# Substitutions in a minibinder against an Rrf2 family protein

Target, an Rrf2 family protein: MQLNKFTDYALRILMYISRPRDVPYTIAEIAEDLHVSQNHLVKIVHFMAKQEWIITTRGKGGGLRLNPEALTLRLGDLVRILQGNQQIVECNEPPCVLRSQCGLKGILDHALEQFYQSLDQYTLKDVLTPRSSKSSKVAEHSPIQLLNI

Starting binder: GEEEELAGHTHVIIDEDLGFFMGPLTLEVPEDDLREAAQSLINQMRKEEVQDPEFYRLVDGREPEEMSARELRRIARQFNRWLERDFEEDDQ

All structures and outcomes described here were predicted by computation, and none was measured experimentally.

## Round 1: D to R at position 17, L to E at position 83

The binder's loop residue D17 had no steady target contact, while L83 in helix 4 packed against target V42, K43 and H46. The pair was predicted to impair binding severely, and the starting design remained the current lead. The variant could not be placed reliably, plausibly because a charge had replaced a hydrophobic contact.

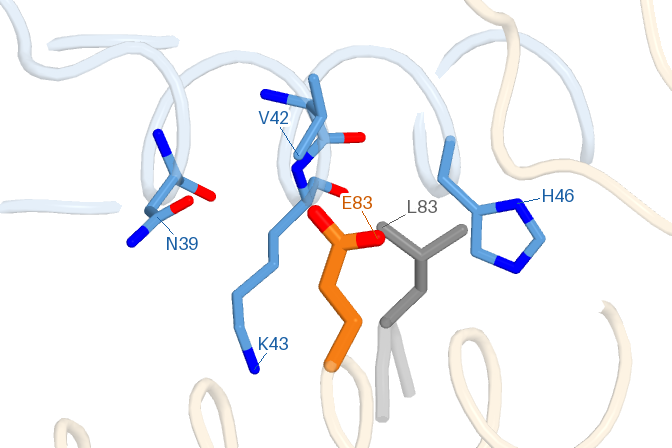
L to E at position 83, overlaid on the earlier pose, with the old side chain gray, the new one orange and target N39, V42, K43 and H46 blue. These views use one predicted model apiece and draw its polar contacts as dashes; the description keeps to bonds found in a majority of the models.

## Round 2: P to D at position 30, F to L at position 87

Binder P30, in a loop, grazed target R58, and F87 in helix 5 nestled among target K5, F6, Y9, H40, K43 and I44. Predicted binding was greatly impaired, so neither substitution was kept. No dependable pose emerged. Leucine may be too small for that site, although losing the proline could also have mattered.

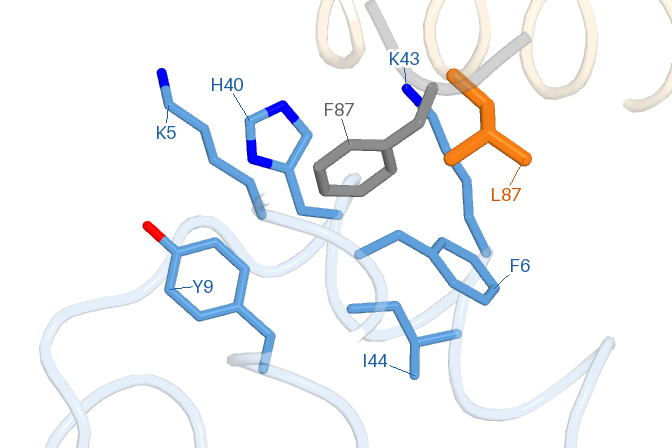
F to L at position 87 among target K5, F6, Y9, H40, K43 and I44.

## Round 3: D to A at position 15, D to K at position 17, D to W at position 91

Binder D15 in strand 1 and nearby D17 lacked steady target contacts. D91 in helix 5 formed a salt bridge with target K5 and a hydrogen bond with H40. The set was predicted to impair binding and was dropped. Its pose was uncertain, but tryptophan's inability to form that salt bridge offers one explanation.

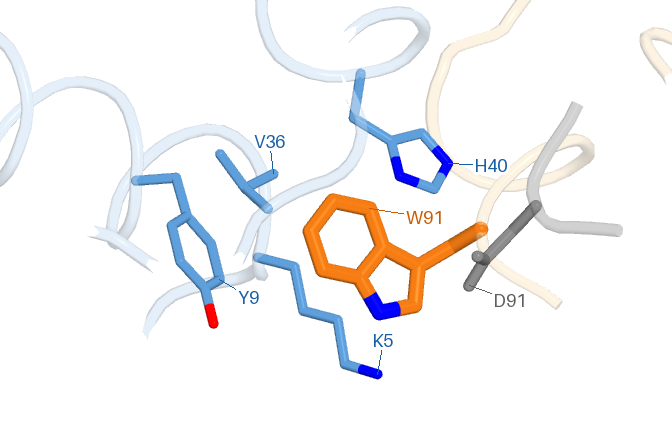
D to W at position 91 with target K5, Y9, V36 and H40.

## Round 4: H to N at position 11, M to Y at position 22, D to V at position 33

On the binder's strands, H11 touched target H46 and K50, and M22 touched target H46, A49 and T56. D33 in helix 2 formed a salt bridge with target R58. Predicted binding was essentially unchanged, and the current lead stayed.

In a shifted pose, N11 and V33 had no steady partners, while Y22 still met target H46 and T56. A new hydrogen bond from binder Q44 to target Q38 may have helped offset the losses.

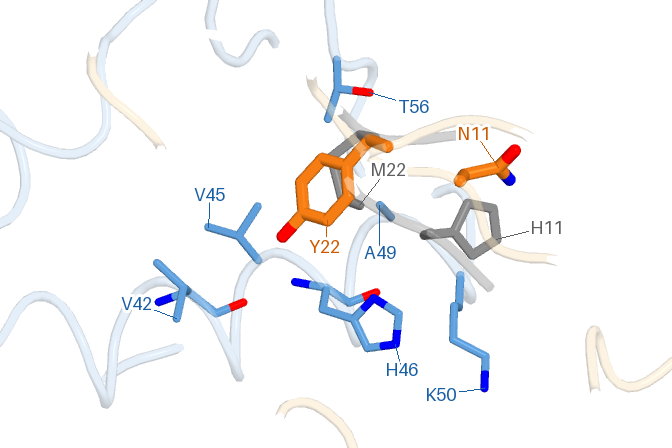
M to Y at position 22 and H to N at position 11 with target H46, A49, K50 and T56.

## Round 5: Q to F at position 44, N to E at position 80

Binder Q44 in helix 2 only brushed target Q38, N39 and V42, and N80 in helix 4 hydrogen-bonded to target H46. Together the substitutions were predicted to improve binding, and this variant became the current lead.

F44 packed against target Q38 and V42, and E80 against target H46. The pose moved, parting binder M22, E48 and D90 from target T56, N39 and K43, respectively. Covering the target's valine with a ring may have helped, though neither substitution was tested alone.

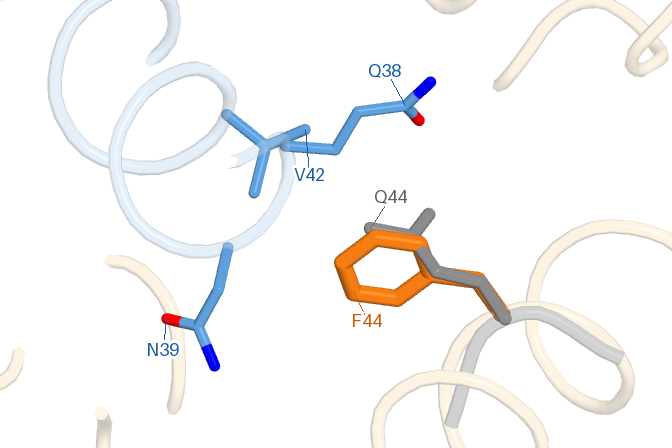
Q to F at position 44 with target Q38, N39 and V42.

## Round 6: E to I at position 48, E to Q at position 80, D to I at position 86

Binder E48 in helix 2 and D86 in a loop lightly touched target N39 and K43, respectively, while E80 rested on target H46. The combination sharply impaired modelled binding and was discarded. It gave no reliable pose. Removing three acids near a lysine-bearing surface may have cost electrostatic attraction.

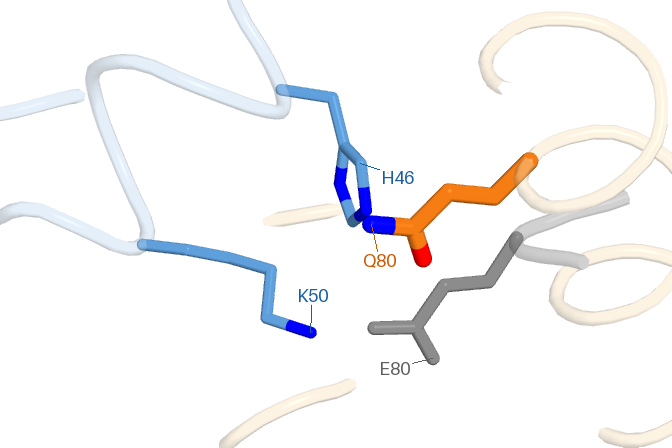
E to Q at position 80, overlaid on the earlier pose, with target H46 and K50.

## Round 7: F to S at position 21, E to T at position 48, Q to T at position 92

In the current lead, F21 on strand 2 lay across target T56, T57 and R58, E48 grazed target N39, and terminal Q92 had no steady partner. A large improvement in binding was predicted, and all three substitutions were carried forward.

S21 touched only target R58, T48 hydrogen-bonded to target N39, and T92 stayed free. The pose shifted, adding a hydrogen bond from binder T10 to target H46 and bringing binder I14 and F20 against target V42 and T56, respectively. This reseating may explain the gain, which cannot be assigned to one substitution.

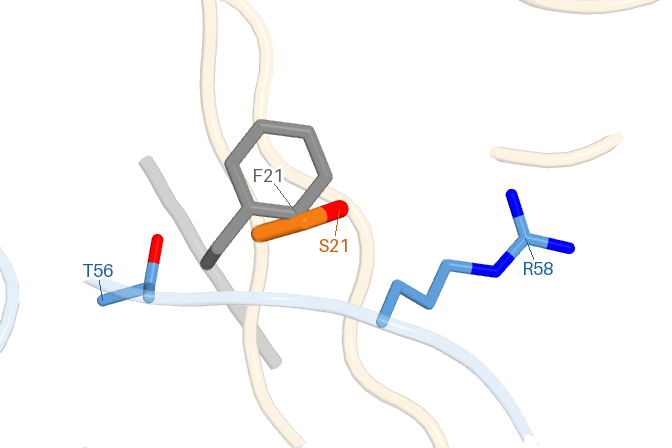
F to S at position 21, with the old binder overlaid on the new pose, beside target T56 and R58.

## Round 8: F to Y at position 20, L to V at position 83

Binder F20 on strand 2 contacted target I27, V45, H46 and T56, with a backbone hydrogen bond to T56. L83 covered target V42, K43 and H46. The pair was predicted to impair binding strongly and was not kept.

Y20 retained only target I27, and V83 lost target V42. Binder W82 also lost V42, and binder T48 and E80 lost their hydrogen bonds to the target. An added hydroxyl and a shorter side chain probably disturbed closely fitted hydrophobic packing.

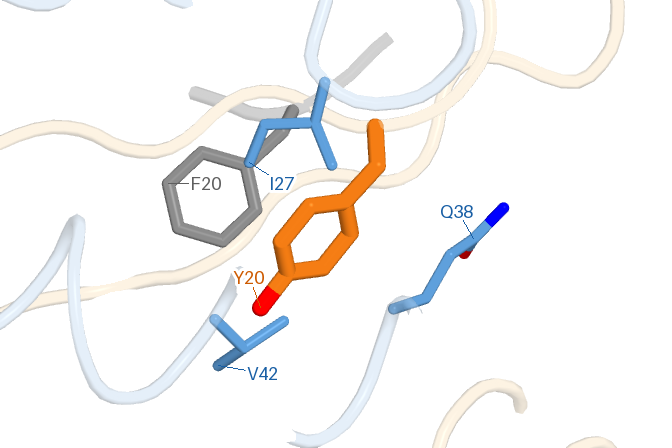
F to Y at position 20, with the old binder overlaid on the new pose, beside target I27, Q38 and V42.

## Round 9: H to Y at position 11, S to F at position 21, T to Q at position 92

Binder H11 and T92 now had no steady target contact, and S21 touched target R58. Predicted binding improved, making this variant the current lead.

Y11 skimmed target R58, F21 again spanned target T56, T57 and R58, and Q92 remained free, while E80 lost its hydrogen bond to target H46. The restored ring's broader packing plausibly contributed, suggesting that round 7 gained despite its serine, although position 21 was never changed alone.

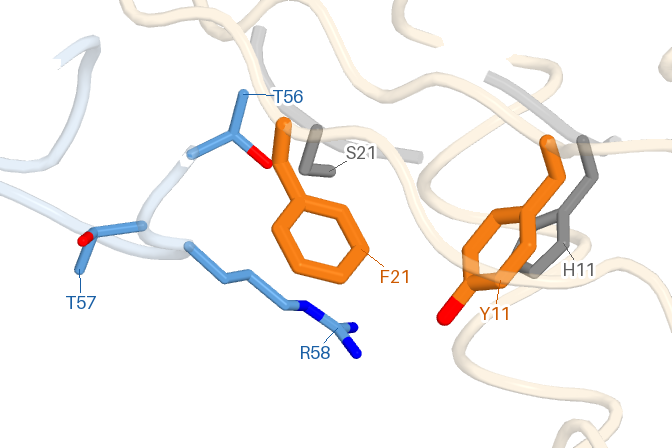
S to F at position 21 and H to Y at position 11 with target T56, T57 and R58.

## Round 10: F to L at position 44, W to D at position 82

Binder F44 lay against target Q38 and V42. W82 in helix 4 contacted target N39, V42 and K43, with a backbone hydrogen bond to K43. Replacing both greatly impaired computed binding, so the current lead stood. No trustworthy pose resulted, perhaps because both aromatic contacts with target V42 were gone.

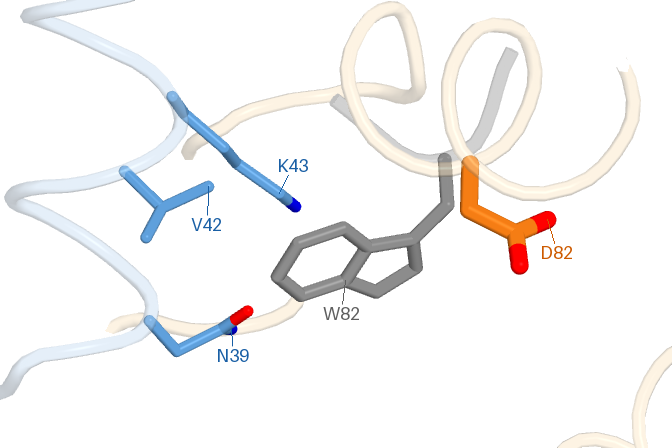
W to D at position 82 with target N39, V42 and K43.

## Round 11: I to V at position 13, F to T at position 44, D to E at position 86

Binder I13 on strand 1 touched target R58, F44 covered target Q38 and V42, and D86 brushed target K43. A severe impairment of binding was predicted, and the set was dropped. The binder's placement was unresolved. Losing the ring at position 44 is a likely cause, though the subtler substitutions cannot be excluded.

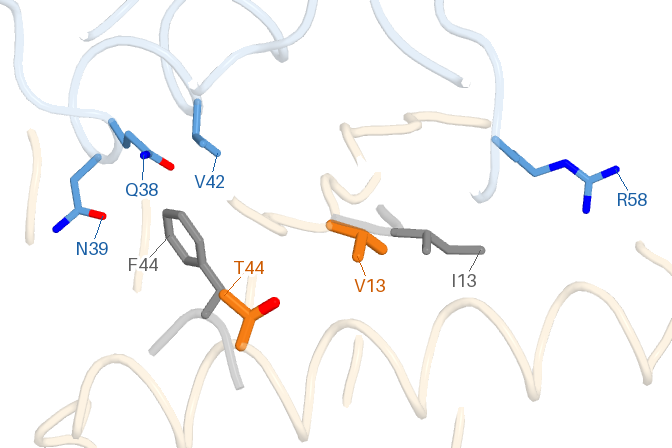
F to T at position 44 and I to V at position 13 with target Q38, N39, V42 and R58.

## Round 12: T to G at position 10, W to D at position 82, E to Y at position 84

Binder T10 on strand 1 hydrogen-bonded to target H46 and touched K50. W82 sat against target N39, V42 and K43, while E84 in helix 4 touched target H46 and formed a salt bridge with K50. These substitutions were predicted to impair binding heavily and were rejected. As in round 10, aspartate at position 82 came with no reliable pose, which suggests, without proving, that the tryptophan mattered.

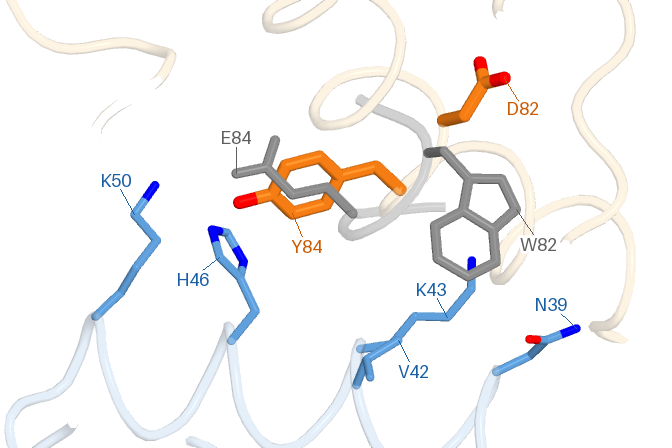
E to Y at position 84 and W to D at position 82, overlaid on the earlier pose, with target N39, V42, K43, H46 and K50.

## Round 13: F to D at position 21, M to Q at position 22

Binder F21 spanned target T56, T57 and R58. M22 contacted target H46, A49 and K50, with a backbone hydrogen bond to T56. Modelled binding was greatly impaired, leaving the current lead in place.

D21 lost target T56 but gained a salt bridge with R58 and a hydrogen bond to its backbone. Q22 only hydrogen-bonded to target H46. Binder T10 lost its bond to that histidine, and D33 its packing against target R58. The new polar contacts apparently could not repay the lost hydrophobic surface.

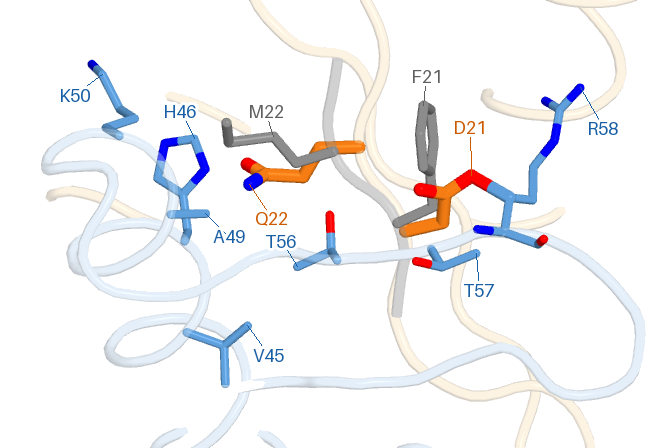
M to Q at position 22 and F to D at position 21 with target H46, A49, K50, T56, T57 and R58.

## Round 14: Y to W at position 11, E to R at position 80, F to Y at position 87

Binder Y11 grazed target R58, E80 touched target H46 and paired with K50, and F87 sat among target K5, F6, Y9, H40, K43 and I44. The trio was predicted to impair binding sharply and was discarded.

W11 still just grazed target R58, R80 put a positive charge near target K50, and Y87 lost target K5 and Y9. Binder T10, F20 and M22 also lost some packing. Charge repulsion and a poorly accommodated hydroxyl could both have contributed.

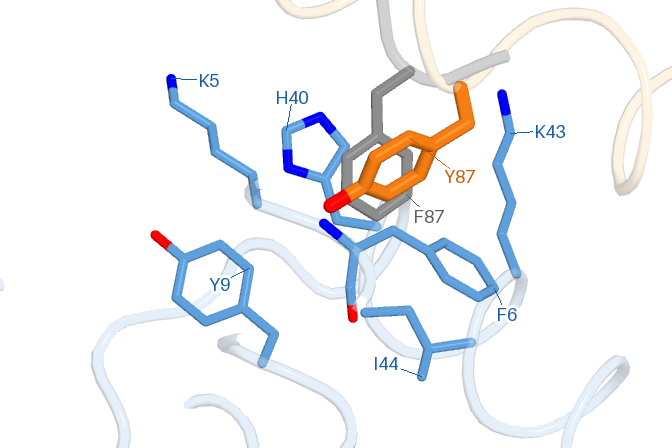
F to Y at position 87 among target K5, F6, Y9, H40, K43 and I44.

## Round 15: T to N at position 10, M to Y at position 22

Binder T10 hydrogen-bonded to target H46 and touched K50, while M22 engaged target H46, A49, K50 and T56. The pair impaired predicted binding and was not kept.

N10 made only glancing contact, and Y22 retained just target A49 and K50. Because Y22 was tolerated in round 4, the cost may lie with position 10 or with the different pose here.

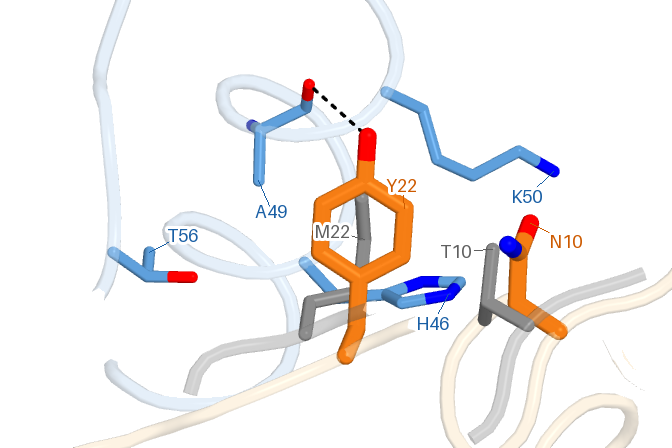
M to Y at position 22 and T to N at position 10 with target H46, A49, K50 and T56.

## The final design and what the target favored

The round 9 variant was best overall, with predicted binding much improved over the start. It carried H to Y at position 11, Q to F at position 44, E to T at position 48 and N to E at position 80.

Final binder: GEEEELAGHTYVIIDEDLGFFMGPLTLEVPEDDLREAAQSLINFMRKTEVQDPEFYRLVDGREPEEMSARELRRIARQFERWLERDFEEDDQ

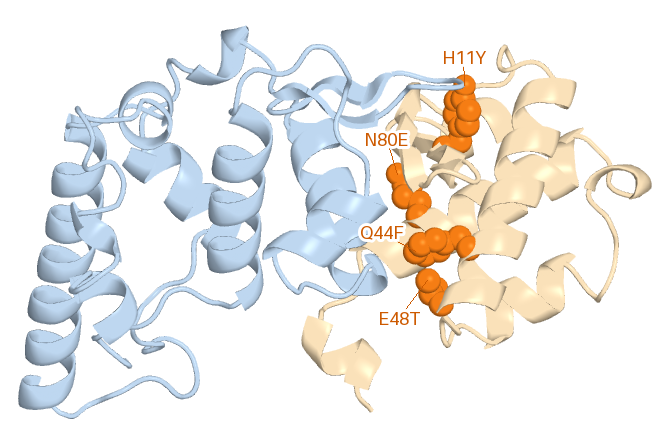
The final complex, with the target pale blue, the binder pale orange and side chains that differ from the start as orange spheres.

Although substitutions always came in groups, the predictions favored large hydrophobic side chains at the heart of the interface. Binder F44, W82 and L83 surrounded target V42, and F87 sat beside target F6, Y9 and I44. Binder F20, F21 and M22 covered the surface from target I27 and H46 across to T56 and R58.

Around these, the favored design had threonines at positions 10 and 48 hydrogen-bonding to target H46 and N39. Its acids met the target's positive charges: binder D33 and E36 at R58, E80 and E84 at K50, and D90 at K43.

The predictions argued against shrinking or charging the hydrophobic residues around target V42, replacing phenylalanine with tyrosine at binder position 20 or with tyrosine or leucine at 87, making both 21 and 22 polar, and placing a positive charge beside target K50.